The target was a KTSC domain-containing protein from a Flavobacterium species. The site considered here was a surface formed by strands, neighbouring loops and helical residues, and the binder was a 125-residue nanobody.

Target sequence: MKIFYTLLLLFLISNNSYSQNNCDQLPYSFSSYNEALKLVGNAKFSFVDYLNTSKSTVIQGAKYYSCDNKSGFMIIGVNNQRYIHQGVPINVWNNFKTAGSFGSFYNIYIKNNYQLSLK

Starting nanobody sequence: DVQLVESGGGSVQAGGSLRLSCAASGKLSRIYAMGWFRQAPGKEREGVAAGISYYDITYYADSVKGRFTVSLDNAENTVYLQMNSLKPEDTALYYCAAEARPGFRYLKPEVYDYWGQGTQVTVSS

This is the structural model for those sequences.
């Protein structure tokens, strides 16, 4: 009985300290881009999708994270750098996935419109 | 700065309808979302309805789905709330809100940068 309760308590403490947060617990603004990459990349989302970038050498992967399947975060690799965008409408993401040029679409429609909110 | 001006509040009998409007003006950068919140006496401010600018993407509280419709006129930076089948529990001070930066969880007040002063809606039995 004592060992079972002790393991349960340690398990609950460990879960509270290291458990993956739900996306509804993410902050509305972030202290840094690195914090946002870490928190968003590790949070639990109800919808996660990716862009197949096999036809592009400039775009090195893109992943979409949404709590509501209506808007979300996007983490994208561009020229060996990772960027994170916030508040990307799902329509924009779906159009991005079907773009003729991923680089051109990103630069025109995403890069300057959906910037991360920093404190 | 951005100023939000609500209108269309008032008193109505249960089952009636009201239409709220809110125009954003002033030093406008892009408005990414607009929404409606309400606060009844002794209760926390709650999200009612919101829309993402330039896209047909809307959000509703469960308590108002099927009765309320939010719409945006992006050219005029104006948000509307059509409220049908009103109930006494809809009585509250209704606030307009606008987001100047992209956010998420659009029924949470923390997303919004700008707020109106509110318009009273009173629904009598």
């Amino acid at each position: 009985m004592k060992i079972f309760y002790t393991l349960l308590l340690l398990f609950l403490i460990s879960n509270n300290s290291y458990s993956q947060n739900n996306c509804d617990q993410l902050p509305y603004s972030f202290s840094s881009y690195n914090e946002a990459l870490k928190l968003v990349g590790n949070a639990k989302f109800s919808f996660v999708d990716y862009l197949n970038t096999s036809k592009s050498t400039v775009i090195q992967g893109a992943k979409y994270y949404s709590c509501d399947n209506k808007s979300g975060f996007m983490i994208i690799g561009v020229n060996n750098q990772r960027y994170i965008h916030q508040g990307v409408p799902i329509n924009v993401w779906n159009n991005f996935k079907t773009a003729g040029s991923f680089g051109s679409f990103y630069n025109i429609y995403i890069k300057n419109n959906y910037q991360l909110s920093l404190k | 700065d951005v100023q939000l001006v609500e209108s269309g509040g008032g008193s109505v009998q249960a089952g009636g309808s009201l239409r709220l409007s809110c125009a954003a003006s002033g030093k406008l950068s892009r408005i990414y979302a607009m929404g409606w919140f309400r606060q009844a006496p002794g209760k926390e401010r709650e999200g009612v309805a919101a829309g993402i600018s330039y896209y047909d993407i809307t959000y509703y509280a469960d308590s108002v789905k099927g009765r309320f419709t939010v719409s945006l006129d992006n050219a005029e930076n104006t948000v509307y709330l059509q409220m049908n089948s009103l109930k006494p529990e809809d009585t509250a001070l209704y606030y307009c809100a606008a987001e100047a930066r992209p956010g998420f969880r659009y029924l949470k007040p923390e997303v919004y940068d700008y707020w109106g002063q509110g318009t009273q809606v009173t629904v009598s039995s």

Numbering ran sequentially along each chain and followed no antibody scheme. The target site included D24, I90, N91, V92 and N113 in helices; S71, F73, Q86, G87 and P89 in strands; and L26, P27, Y28, C67, D68, K70, Y114, Q115 and S117 in loops. All structures and changes in binding were computed, and none was measured at the bench. Each mutant carried one replacement in the nanobody and was compared with the parent, meaning the best design up to that point. The first parent was the starting sequence, which could not be placed reliably on the target.

The interaction made by the Y55→K mutant, in CDR2, was predicted to lose strength against the parent. An aromatic ring gave way to a flexible, positively charged chain, but neither version had a dependable pose, so no contact could account for the loss. Y55 was retained.

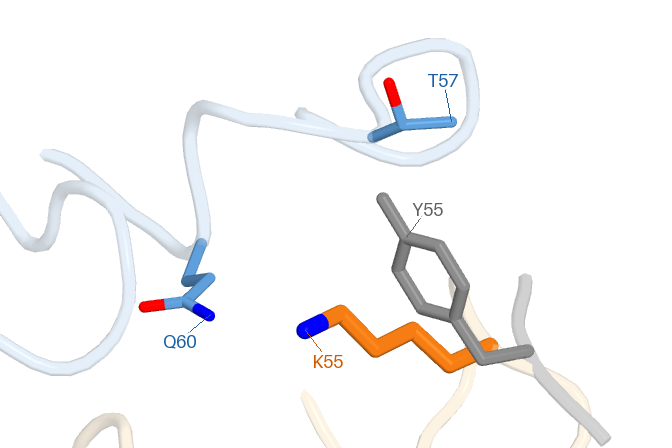
Y55→K near target T57 and Q60, with the parent laid onto the mutant's pose; in all close-ups the old side chain is gray, the new one orange and target residues blue. Each close-up shows one of several predicted models, with close polar atoms joined by dashes; a bond that most other predictions lack is treated as absent in the text.

With Y55→L, the nanobody was expected to grip the target more loosely than the parent did. Leucine kept hydrophobic character while giving up the ring and hydroxyl. The binding position remained uncertain, and the replacement was dropped.

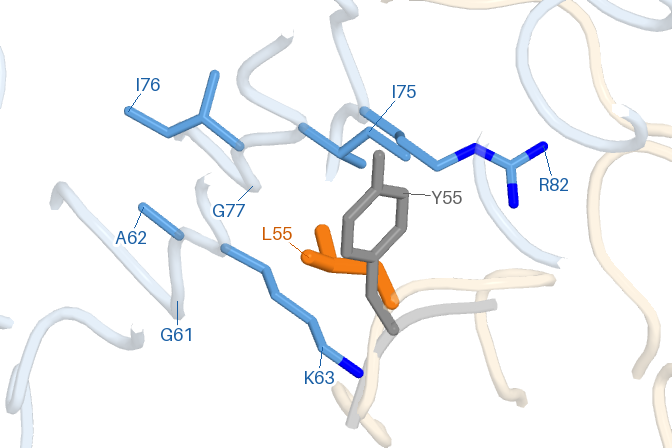
Y55→L with target G61, A62, K63, I75, I76, G77 and R82, the parent laid onto the mutant's pose.

Under Y59→F, also in CDR2, the modelled interaction was disfavoured. Only a hydroxyl was removed, and with it a possible hydrogen bond, although without a reliable pose no partner could be identified. The parent was unchanged.

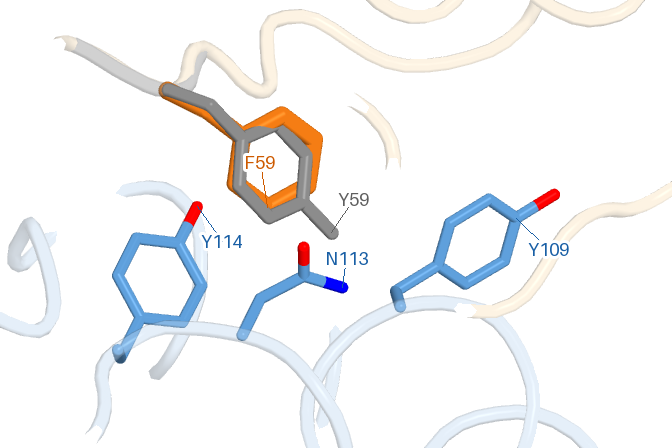
Y59→F with target Y109, N113 and Y114, the parent laid onto the mutant's pose.

For Y55→M, predicted binding went down. This pliable hydrophobic side chain also left the complex poorly defined. Tyrosine had thus outperformed lysine, leucine and methionine, perhaps because of its ring, and it was kept.

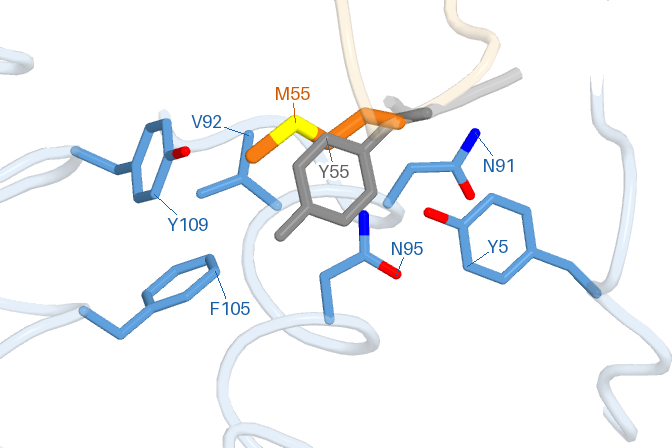
Y55→M with target Y5, N91, V92, N95, F105 and Y109, the parent laid onto the mutant's pose.

P102→D, in CDR3, was computed to bring a probable loss in affinity. It removed proline's restraint on the backbone and added a negative charge. No trustworthy pose was available to distinguish these effects, and P102 stayed.

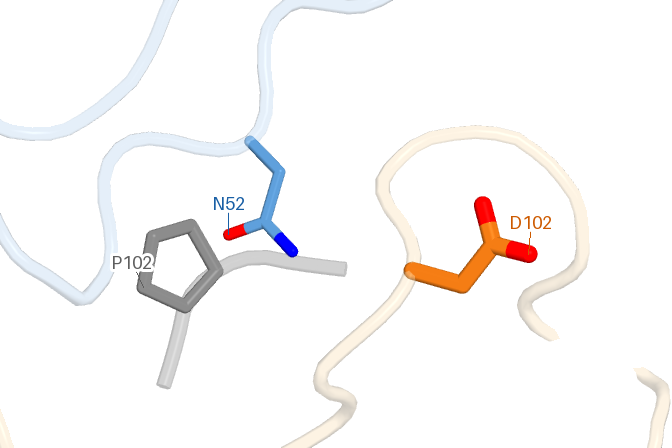
P102→D near target N52, the parent laid onto the mutant's pose.

The I57→D mutant, in CDR2, formed a weaker predicted interaction than the parent. A branched hydrocarbon became a short carboxylate, which is costly to bury, but the placement was again too uncertain to support an explanation. The starting sequence remained the parent.

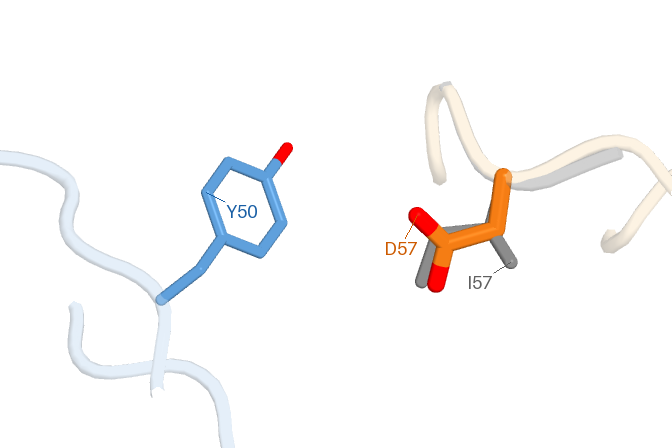
I57→D near target Y50, the parent laid onto the mutant's pose.

Once K108→R was made in CDR3, the nanobody was predicted to hold the target more tightly. Whereas the lysine version had no settled pose, R108 lay against target Y28. Both side chains are positive, so the gain may have come from arginine's flat guanidinium group, which can stack on aromatic rings and donate hydrogen bonds in several directions. This mutant became the parent.

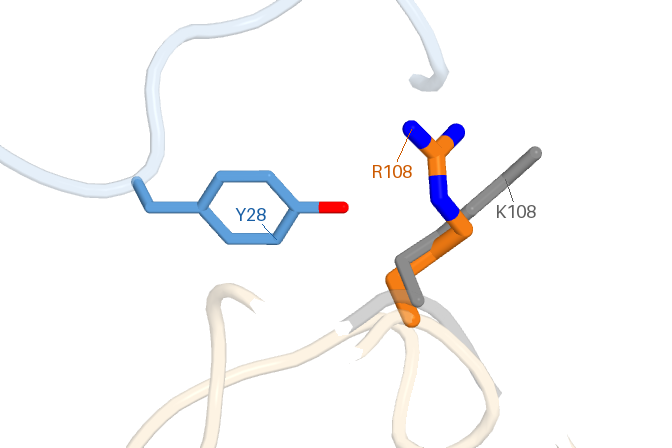
K108→R beside target Y28.

With G103→L, in CDR3, the computed interaction was strongly favoured. Glycine had only grazed target S71, Q86 and G87, whereas leucine rested on target Y28, plausibly giving that ring a hydrophobic partner. Nanobody I57 also came against target P89, P102 formed a backbone-to-backbone hydrogen bond with target G87, and R105 formed a hydrogen bond with target Y28.

In exchange, nanobody R108 left target Y28, Y59 left target D68, and R101 lost a hydrogen bond to target S117. The benefit therefore seemed to involve a resettling of the interface as well as the added side chain. L103 was carried forward alongside R108.

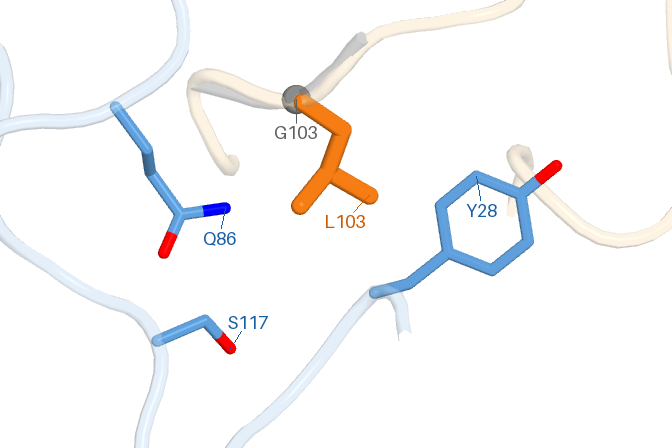
G103→L with target Y28, Q86 and S117.

For F104→W, at the next CDR3 position, predicted binding rose sharply. Phenylalanine had contacted target L26, Y28 and F73. Tryptophan kept Y28 and F73, gave up L26 and reached P27, S71 and Q86, suggesting that its larger ring system covered this partly aromatic, partly polar patch more fully.

Nearby, nanobody R105 exchanged hydrogen bonds to the backbone of target D24 and L26 for a salt bridge with D24. The backbone of nanobody L103 gained a hydrogen bond to target S71, and Y59 returned to target D68, while P102 lost its backbone bond to target G87. W104 joined the parent.

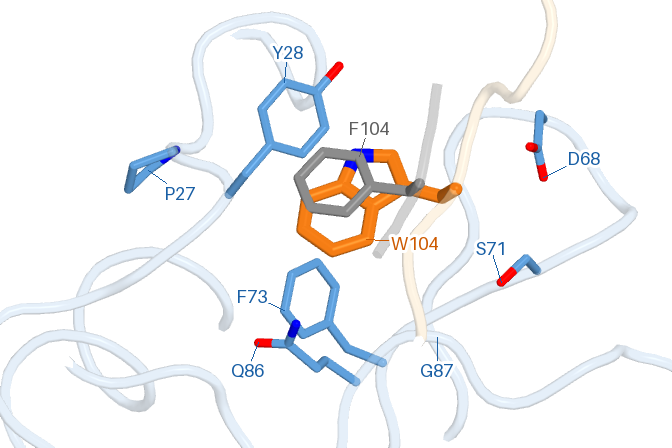
F104→W with target P27, Y28, D68, S71, F73, Q86 and G87.

A100→E, in CDR3, probably carried a large cost in affinity, according to the prediction. Neither alanine nor glutamate touched the target consistently, so direct contacts did not explain the result. Elsewhere, nanobody L103 and W104 lost their interactions with target S71, and Y59 left target D68. W104 instead touched target L26, and R105 met target Y28 and the D24 backbone. The larger, charged residue may have disturbed the shape of the loop, and A100 was retained.

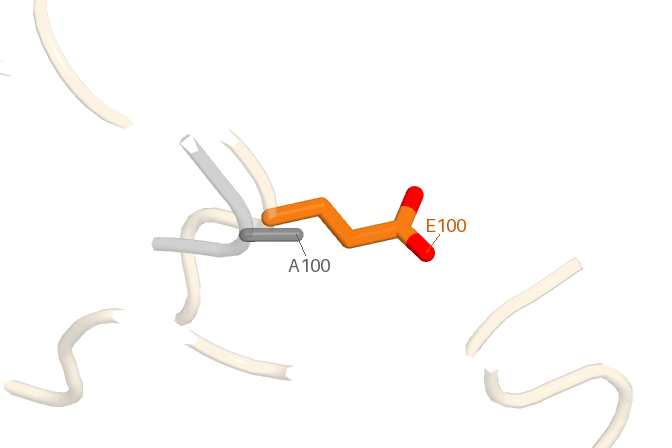
A100→E, with no target residue close enough to be drawn.

The modelled interaction of the R108→S mutant lost much of the parent's strength. By this stage, nanobody R108 formed a salt bridge with target D24. Serine had neither the reach nor the charge to maintain it, and the complex no longer had a reliable pose. Together with the earlier lysine result, this pointed to a preference for arginine itself, which was kept.

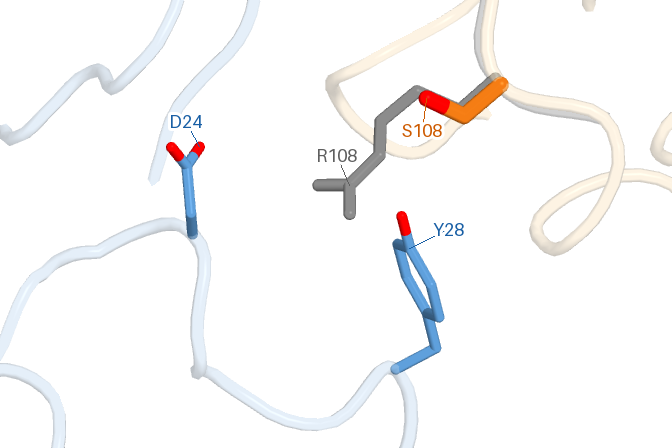
R108→S with target D24 and Y28, the mutant laid onto the parent's pose.

After W104→G, the nanobody was expected to grip far more loosely. The packing of tryptophan on target P27, Y28, S71, F73 and Q86 shrank to glancing contact with S71 and G87. Nanobody Y32 also lost its hold on target N113, and P102 its backbone hydrogen bond to target Q86. New hydrogen bonds from nanobody R105 to the backbone of target D24, L26 and P27 evidently did not compensate. The order of tryptophan, then phenylalanine, then glycine was consistent with a need for broad aromatic surface, and W104 stayed.

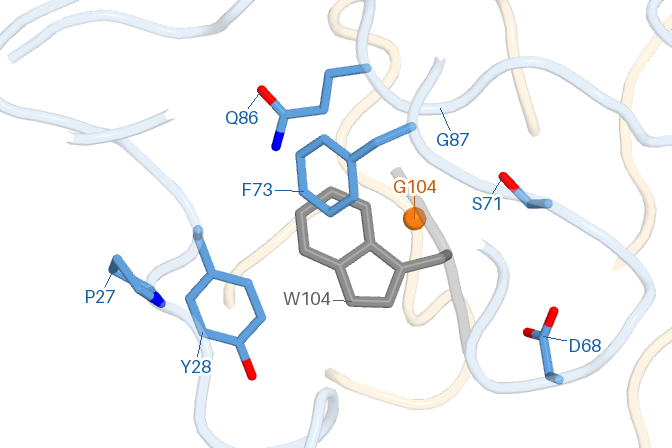
W104→G with target P27, Y28, D68, S71, F73, Q86 and G87.

Under I57→L, the predicted interaction was heavily disfavoured. Leucine preserved isoleucine's contacts with target K70, P89 and N91 and added I90, so local packing alone did not account for the loss. In CDR3, however, R105 lost its salt bridge with target D24 and its contact with C67, and W104 left target Q86. Both shifted toward target L26, and R105 also touched target Y28. Moving the side-chain branch may have altered how the whole nanobody sat. Since aspartate had also fared worse, isoleucine's particular shape appeared to matter, and it was retained.

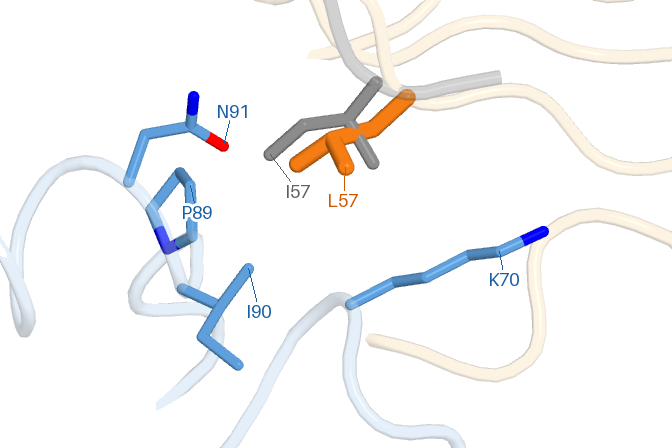
I57→L with target K70, P89, I90 and N91.

With R105→G, in CDR3, computed binding fell steeply. The arginine had formed a salt bridge with target D24, lain against C67 and D68, and hydrogen-bonded to D68 through its own backbone. The glycine mutant could not be positioned with confidence, presumably because it lacked the charge and packing and made the loop more flexible. It was discarded.

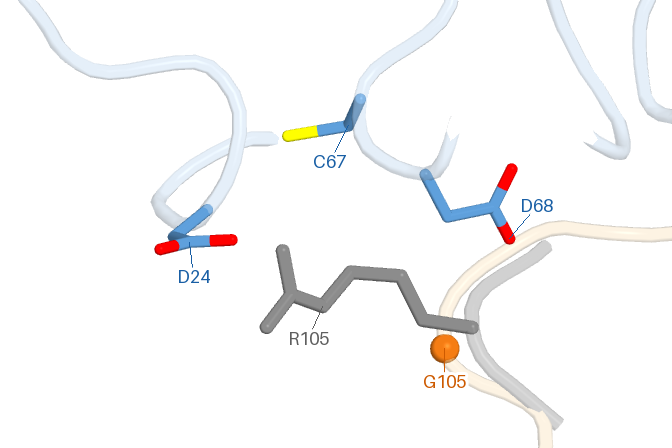
R105→G with target D24, C67 and D68, the mutant laid onto the parent's pose.

The prediction for R101→P, in CDR3, was a probable large loss in affinity. R101 had only brushed target Y28 and S117, yet the mutant had no dependable pose. Such light contacts hardly explained the effect. Proline restricts backbone geometry and removes an amide hydrogen, so next to nanobody P102 it may have distorted the loop. R101 was kept.

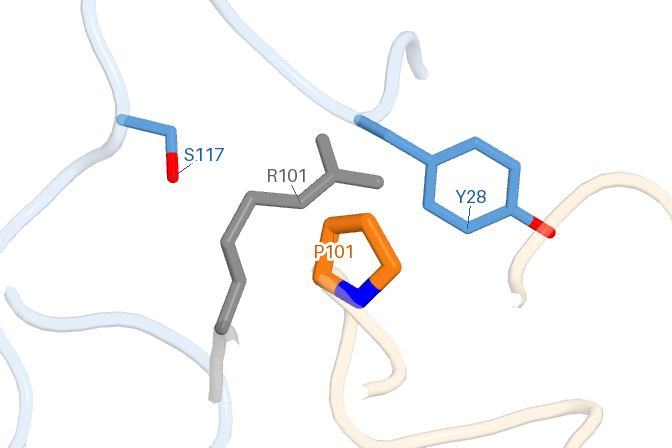
R101→P with target Y28 and S117, the mutant laid onto the parent's pose.

The best design overall was K108→R + G103→L + F104→W. It had a confidently modelled interface and was predicted to bind far better than the starting nanobody.

Final nanobody sequence: DVQLVESGGGSVQAGGSLRLSCAASGKLSRIYAMGWFRQAPGKEREGVAAGISYYDITYYADSVKGRFTVSLDNAENTVYLQMNSLKPEDTALYYCAAEARPLWRYLRPEVYDYWGQGTQVTVSS

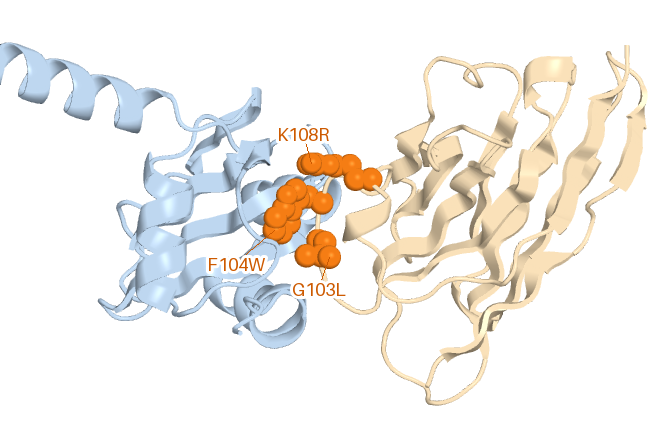
The whole final complex, with the target pale blue, the nanobody pale orange and side chains differing from the start as orange spheres.

Taken together, the predictions favoured an interface centred on CDR3. They called for a large aromatic residue at nanobody position 104, best of all tryptophan, across target P27, Y28, S71, F73 and Q86. They also favoured a hydrophobic leucine at 103 against target Y28, which nanobody E110 and V111 contacted as well, and arginines at 105 and 108 paired with the acidic target D24.

Around this core, nanobody I57 covered target K70, P89 and N91, and Y55 lay on target P89 and V92. Nanobody Y59 packed on target D68 and K70 and hydrogen-bonded to D68, while the T58 backbone bonded to K70. Nanobody P102 met target Q86, G87 and Y114, and R30 and Y32 in CDR1 hydrogen-bonded to target N113. The evidence for keeping Y55, Y59 and P102 was limited, since they were varied only before a reliable pose emerged, and the CDR1 residues were never varied.

The predictions argued against stripping the side chains from nanobody positions 104, 105 or 108, and against exchanging I57 even for its isomer leucine. They also disfavoured glutamate at 100 and proline at 101, positions that made little direct contact but may have helped to keep CDR3 in shape.